User: The target is an ester cyclase from Ktedonobacter: MTTELARGDKDIARQFYERAWNDADESVVDELLAEDFYNHELPDDNGQPHRERYKQAIRDTFTAFPDWKIDVYKIGDEGENVLMRYRCWGTHTGPGMGEPTGKRIEMEGATTVRVANGKIHEFWKRDNSSEAWKKLRSE

The starting design is an 87-residue minibinder: SLENFSEEEKEEMREFFKKNKEKLKKAKELFLKSGKPKLTKKEMFDVIDEVFDLDEMWDYLEFHFKHFPGRFGLSEEFFEVFDALSN

Where do they meet?

Advisor: Mostly on the target's β-strands. The binder's second helix lies against target W124 and R126. Its third helix covers target L83 and M84 and reaches charged residues including K74, E78, R85 and E108. All structures here are computed, and each effect reflects how a prediction model scores the interface, with nothing measured. Every trial is compared with the parent, the best design up to that point.

User: Binder D46 forms a salt bridge with target R126. What does D46E do?

Advisor: It is predicted to be neutral, so the parent stays. E46 has no steady target contact, but binder D49 takes up a salt bridge with R126 and binder K41 gains a hydrogen bond to target N81. These may offset the loss.

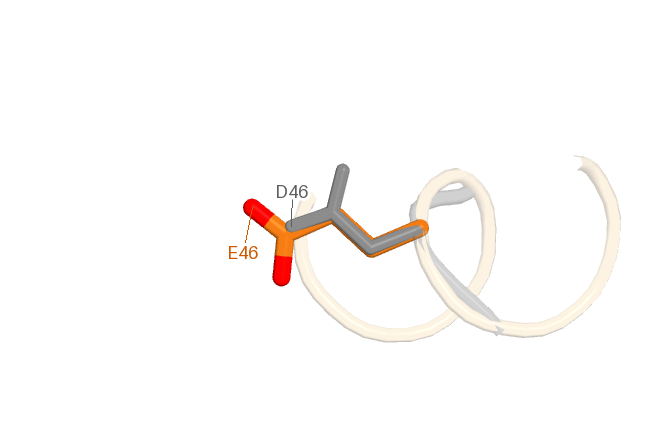
Binder mutation D46E, with the old side chain in gray and the new one in orange; target residues would be blue, but none is close enough to be drawn. In every panel, a dashed line is a polar contact in that particular model; the discussion ignores those that don't recur across predictions.

User: Binder W58 packs against target K74, L83, M84 and R85. How does W58D fare?

Advisor: Predicted binding is weaker, and the mutation is dropped. The variant has no reliable pose. Aspartate might seem to suit the nearby lysine and arginine, but it probably cannot replace a broad ring covering nonpolar surface.

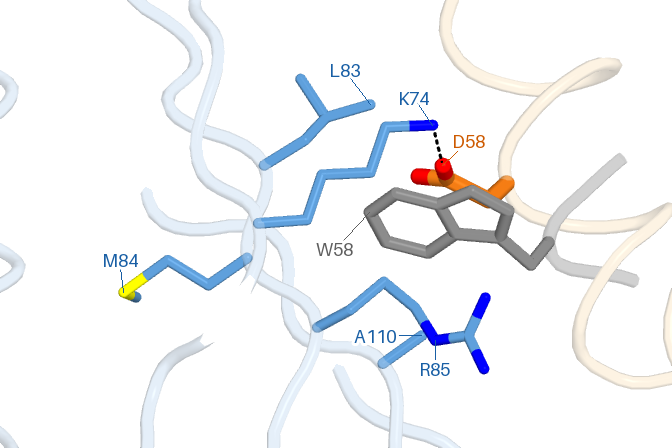
Binder W58D beside target K74, L83, M84, R85 and A110.

User: What about M57Q/F65I? Binder M57 rests on target R126, and F65 on target E78, L83 and T112.

Advisor: The pair scores below the parent and is not kept. The model cannot place it with confidence. One mutation adds polarity and the other removes an aromatic ring, so either could disturb packing.

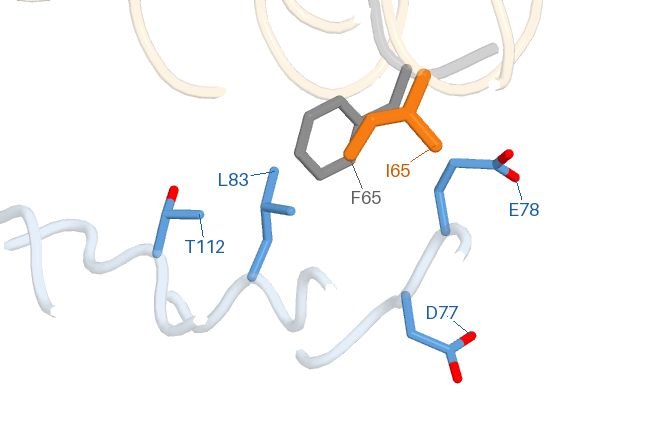
Binder F65I with target D77, E78, L83 and T112.

User: Binder L54 lies against target E108. What happens with L54E?

Advisor: It is predicted to be deleterious, leaving the parent in place. No dependable pose emerges. Losing leucine's packing is a plausible cause, perhaps compounded by putting one carboxylate beside another.

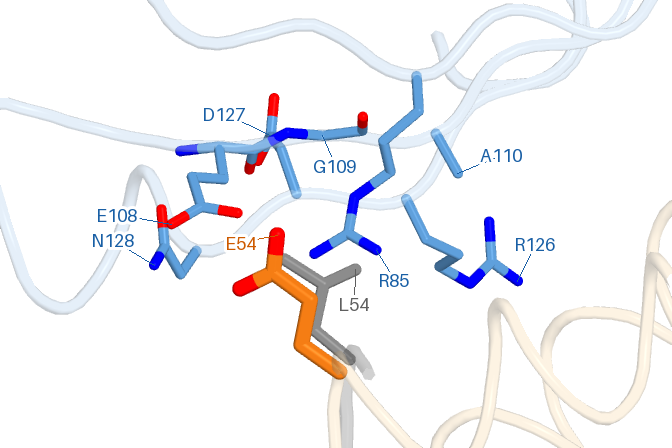
Binder L54E laid onto the parent's pose, near target R85, E108, G109 and R126.

User: And M57R, at the binder methionine that touches target R126?

Advisor: This is expected to reduce affinity, so methionine stays. The binding geometry is uncertain, but a positive charge next to R126 is likely a poor substitute for a nonpolar side chain.

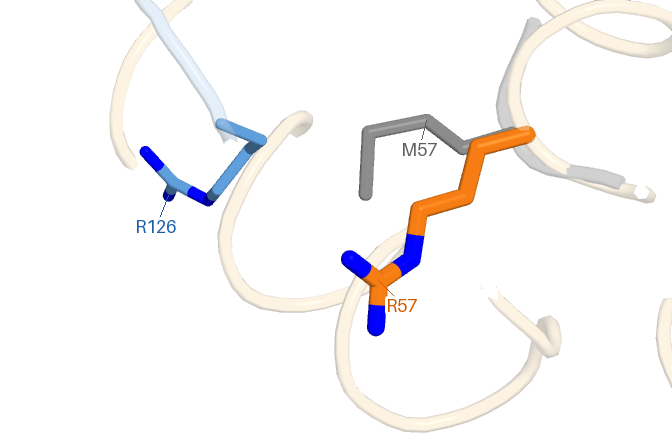
Binder M57R laid onto the parent's pose beside target R126.

User: Binder K42 sits close to target R126, which shares its charge. What does K42F give?

Advisor: It scores about level with the parent and is not adopted. F42 packs on target H40, E122 and W124, and binder D49 gains a salt bridge with R126. Removing the like charge and adding contacts evidently need not improve the prediction.

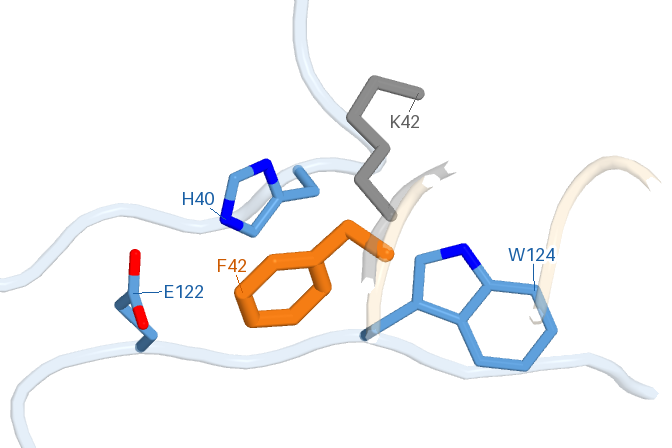
Binder K42F with target H40, E122 and W124.

User: What if that same lysine near target R126 becomes serine, K42S?

Advisor: Predicted binding is stronger, and this becomes the parent. S42 hydrogen-bonds to target W124, while binder L54 gains contact with target G109. Phenylalanine also removes the charge, so the advantage probably involves serine's small size or its hydroxyl.

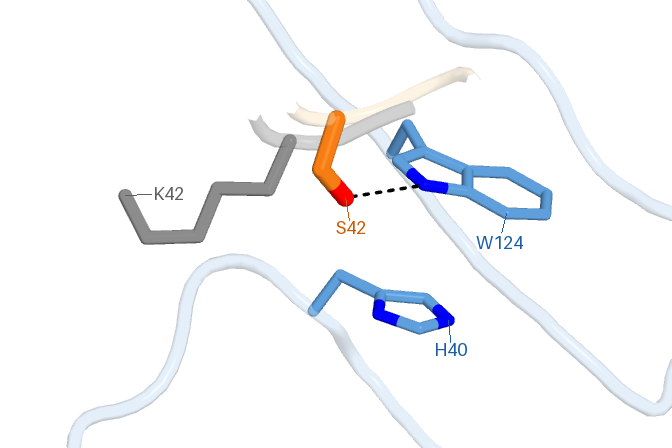
Binder K42S with target H40 and W124.

User: How does L54H/L61M/F65L compare? Binder L54 now touches target R85, E108 and G109, L61 touches target L83, and F65 touches target E78 and L83.

Advisor: The combination is predicted to weaken binding and is set aside. It yields no trustworthy pose. Three packing residues on the third helix change together, so none can be singled out.

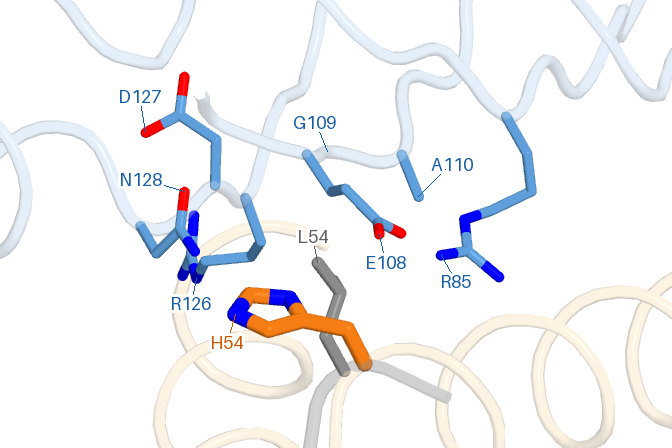
Binder L54H among target R85, E108, G109 and R126.

User: Binder F45 packs on target T112, W124 and R126. What is the effect of F45L?

Advisor: It is predicted to be beneficial and is carried forward. L45 keeps W124 and R126 but leaves T112, and binder L54 loses target G109. Binder S42 gains a backbone hydrogen bond to R126, which suggests that the smaller side chain lets the helix settle more favorably.

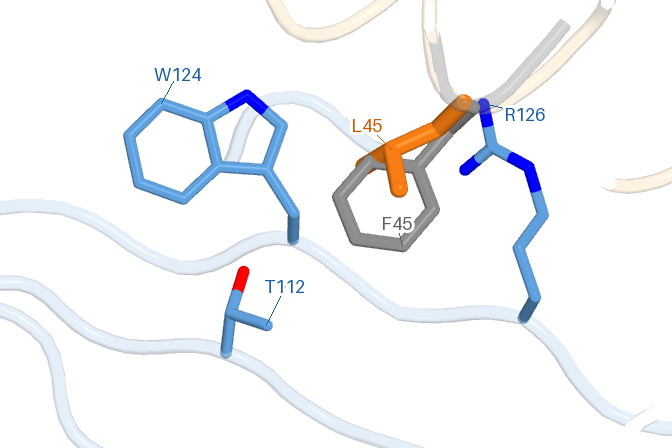
Binder F45L with target T112, W124 and R126.

User: And K41I/M57L? Binder K41 leans on target W124, and M57 on target R126.

Advisor: Together they score above the parent and both are kept. I41 and L57 retain those partners. Binder W58 adds target G76, and binder K66 meets target E78, although binder E62 also comes near that like charge. Branched nonpolar side chains may pack more snugly than the flexible originals, but the credit belongs to the pair.

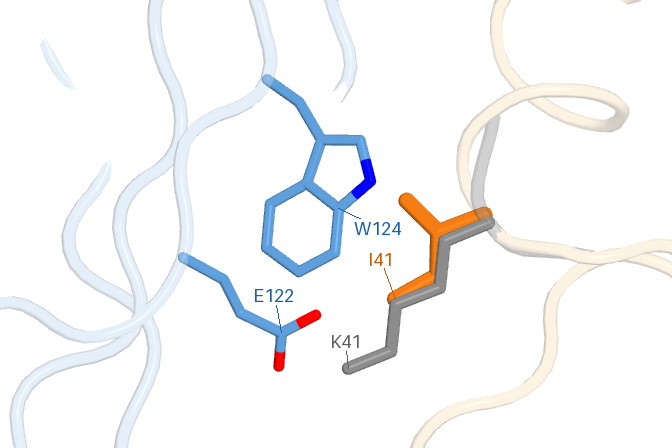
Binder K41I with target E122 and W124.

User: Binder E62 now packs against target E78, acid against acid. What does E62Q do?

Advisor: Predicted binding is essentially unchanged, so the parent stands. Q62 only grazes target G76, E78 and L83. The repulsion may be minor, or its relief may be balanced by looser packing.

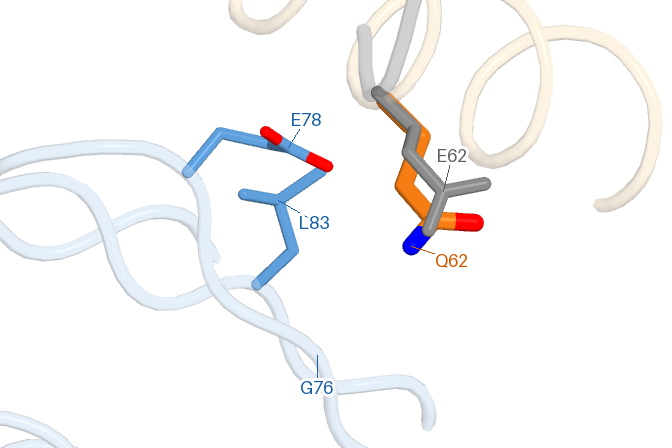
Binder E62Q with target G76, E78 and L83.

User: Consider L45A/L54V/W58F. Binder L45 contacts target W124 and R126, L54 contacts target E108 and R126, and W58 contacts target K74, G76, L83 and R85.

Advisor: This scores far below the parent and is discarded. The model finds no convincing placement. All three side chains shrink, which may remove too much packing at once, though this trial cannot apportion the loss.

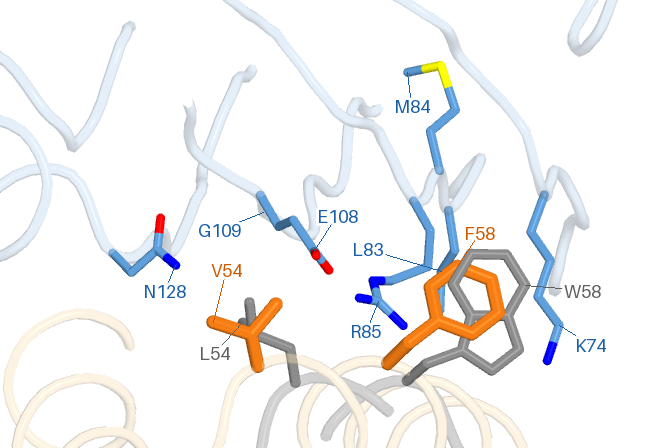
Binder W58F and L54V with target K74, L83, M84, R85, E108 and G109.

User: Binder R71, in a loop, forms a salt bridge with target E122 and lies near the like charge of target R114. How about R71K?

Advisor: It is expected to reduce affinity sharply, so arginine remains. K71 holds no steady contact with the target, and binder K66 loses target E78. Charge alone seems insufficient here: the bridge probably needs arginine's reach and its broad hydrogen-bonding head.

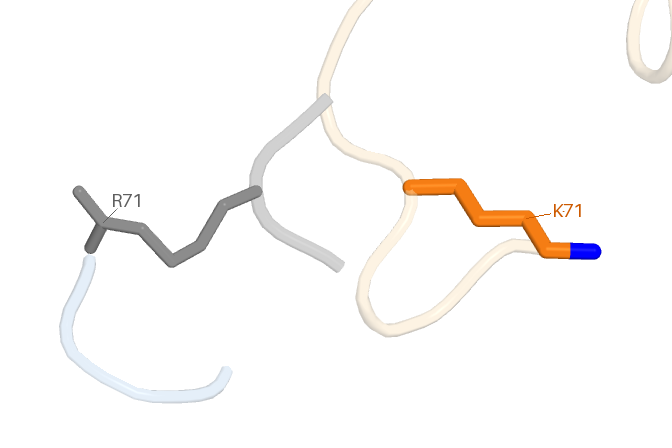
Binder R71K, with no target residue close enough to be drawn.

User: What does L54I do, where the binder's leucine packs on target E108 and R126?

Advisor: Predicted binding is much weaker, and the parent is retained. I54 packs on target R85 and G109 instead. Binder D55 comes near the like charge of target E108, while binder W58 loses target G76 and K66 loses target E78. The two side chains are equal in size, so shape is the likely issue, with isoleucine branching closer to the backbone and perhaps unsettling the helix.

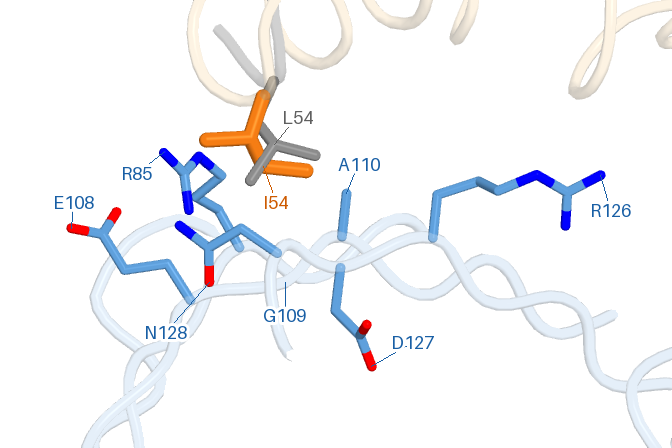
Binder L54I among target R85, E108, G109 and R126.

User: What about W58F/E62Q/H67F? Binder W58 packs on target K74, G76, L83 and R85, E62 lies against target E78, and H67 has no steady target contact.

Advisor: The set is expected to enhance affinity and becomes the parent. F58 packs on target K74, I75, L83, M84 and R85. Q62 touches E78 without the like charge, and F67 has no lasting contact either. A smaller ring may fit the strands better, but no variant isolates W58F. E62Q alone is predicted to be neutral, and the contacts reveal no role for H67F.

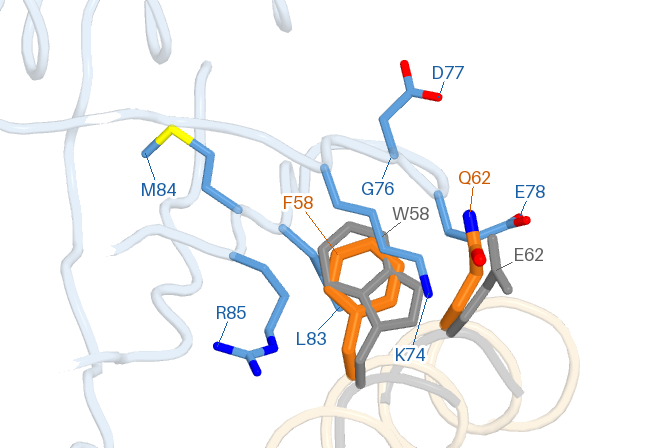
Binder W58F and E62Q with target K74, G76, E78, L83, M84 and R85.

User: And L54I/F58L/F65Y? Binder L54 touches target R85, E108, G109 and R126, F58 covers the patch around target L83, and F65 touches target E78, N81 and T112.

Advisor: These are predicted to be strongly deleterious and are not kept. The pose shifts, and binder S42 loses its hydrogen bond to target W124. I54 packs on R85 and G109, with a backbone hydrogen bond to R85. L58 retains only L83 and R85, while Y65 adds L83. L54I is a suspect given its earlier result, and losing the ring at 58 may contribute.

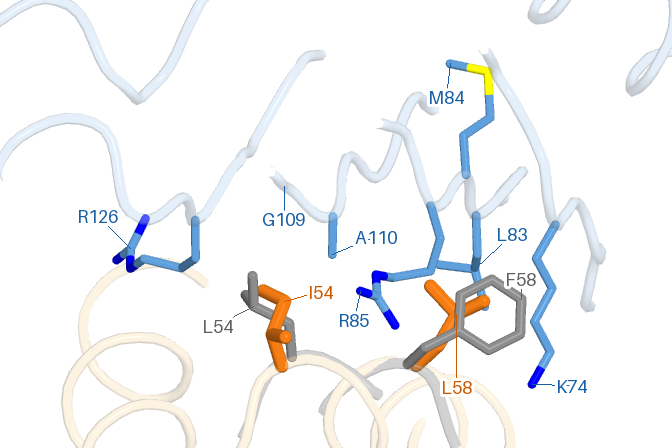
Binder F58L and L54I with target K74, L83, M84, R85, G109 and R126.

User: How does L54N/D59E fare? Binder L54 has those same contacts, and D59 forms a salt bridge with target K74.

Advisor: It scores far below the parent, which stays. The binder's position is unresolved. A polar residue at 54 probably gives up leucine's packing, though the longer acid at 59 could also matter.

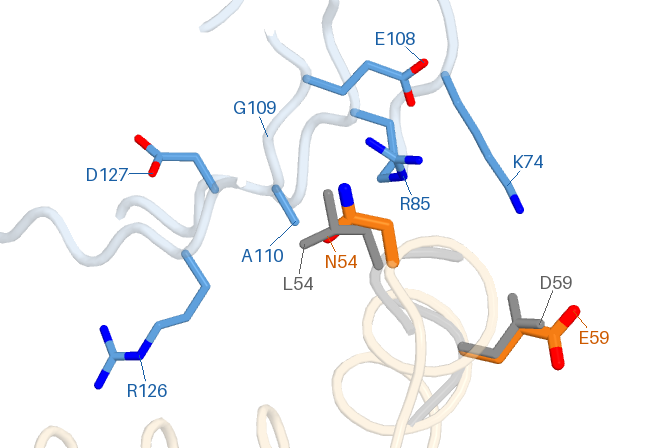
Binder L54N and D59E laid onto the parent's pose, near target K74, R85, E108 and R126.

User: Which design comes out best overall?

Advisor: The one carrying K41I/K42S/F45L/M57L/W58F/E62Q/H67F. It scores far above the start, and its interface is predicted with confidence.

Its sequence is: SLENFSEEEKEEMREFFKKNKEKLKKAKELFLKSGKPKLTISEMLDVIDEVFDLDELFDYLQFHFKFFPGRFGLSEEFFEVFDALSN

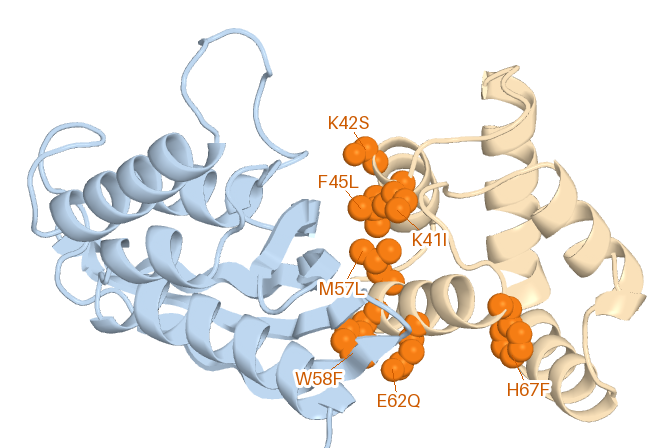
The whole final complex, with the target pale blue, the binder pale orange and side chains that differ from the start as orange spheres.

User: So what does this target want from a binder?

Advisor: The predictions favor well-fitted nonpolar side chains across the strands, flanked by salt bridges. Around target W124 and R126, that means aliphatic residues at binder 41, 45 and 57, with a small hydrogen-bonding serine at 42. Around target L83, they favor an aromatic ring at binder 58, supported by L61 and F65, although those two are only ever changed in combinations. Binder 54 appears to need leucine, since every variant replacing it scores below its parent.

Among charged contacts, binder R71 with target E122 has the clearest support. Binder D46, D55 and D59 pair with target R126, R85 and K74 respectively, though the bridge from 46 seems replaceable.

The predictions argue against an acid at binder 54 or 58, arginine at 57, isoleucine at 54, lysine at 71, and shrinking several packing residues at once.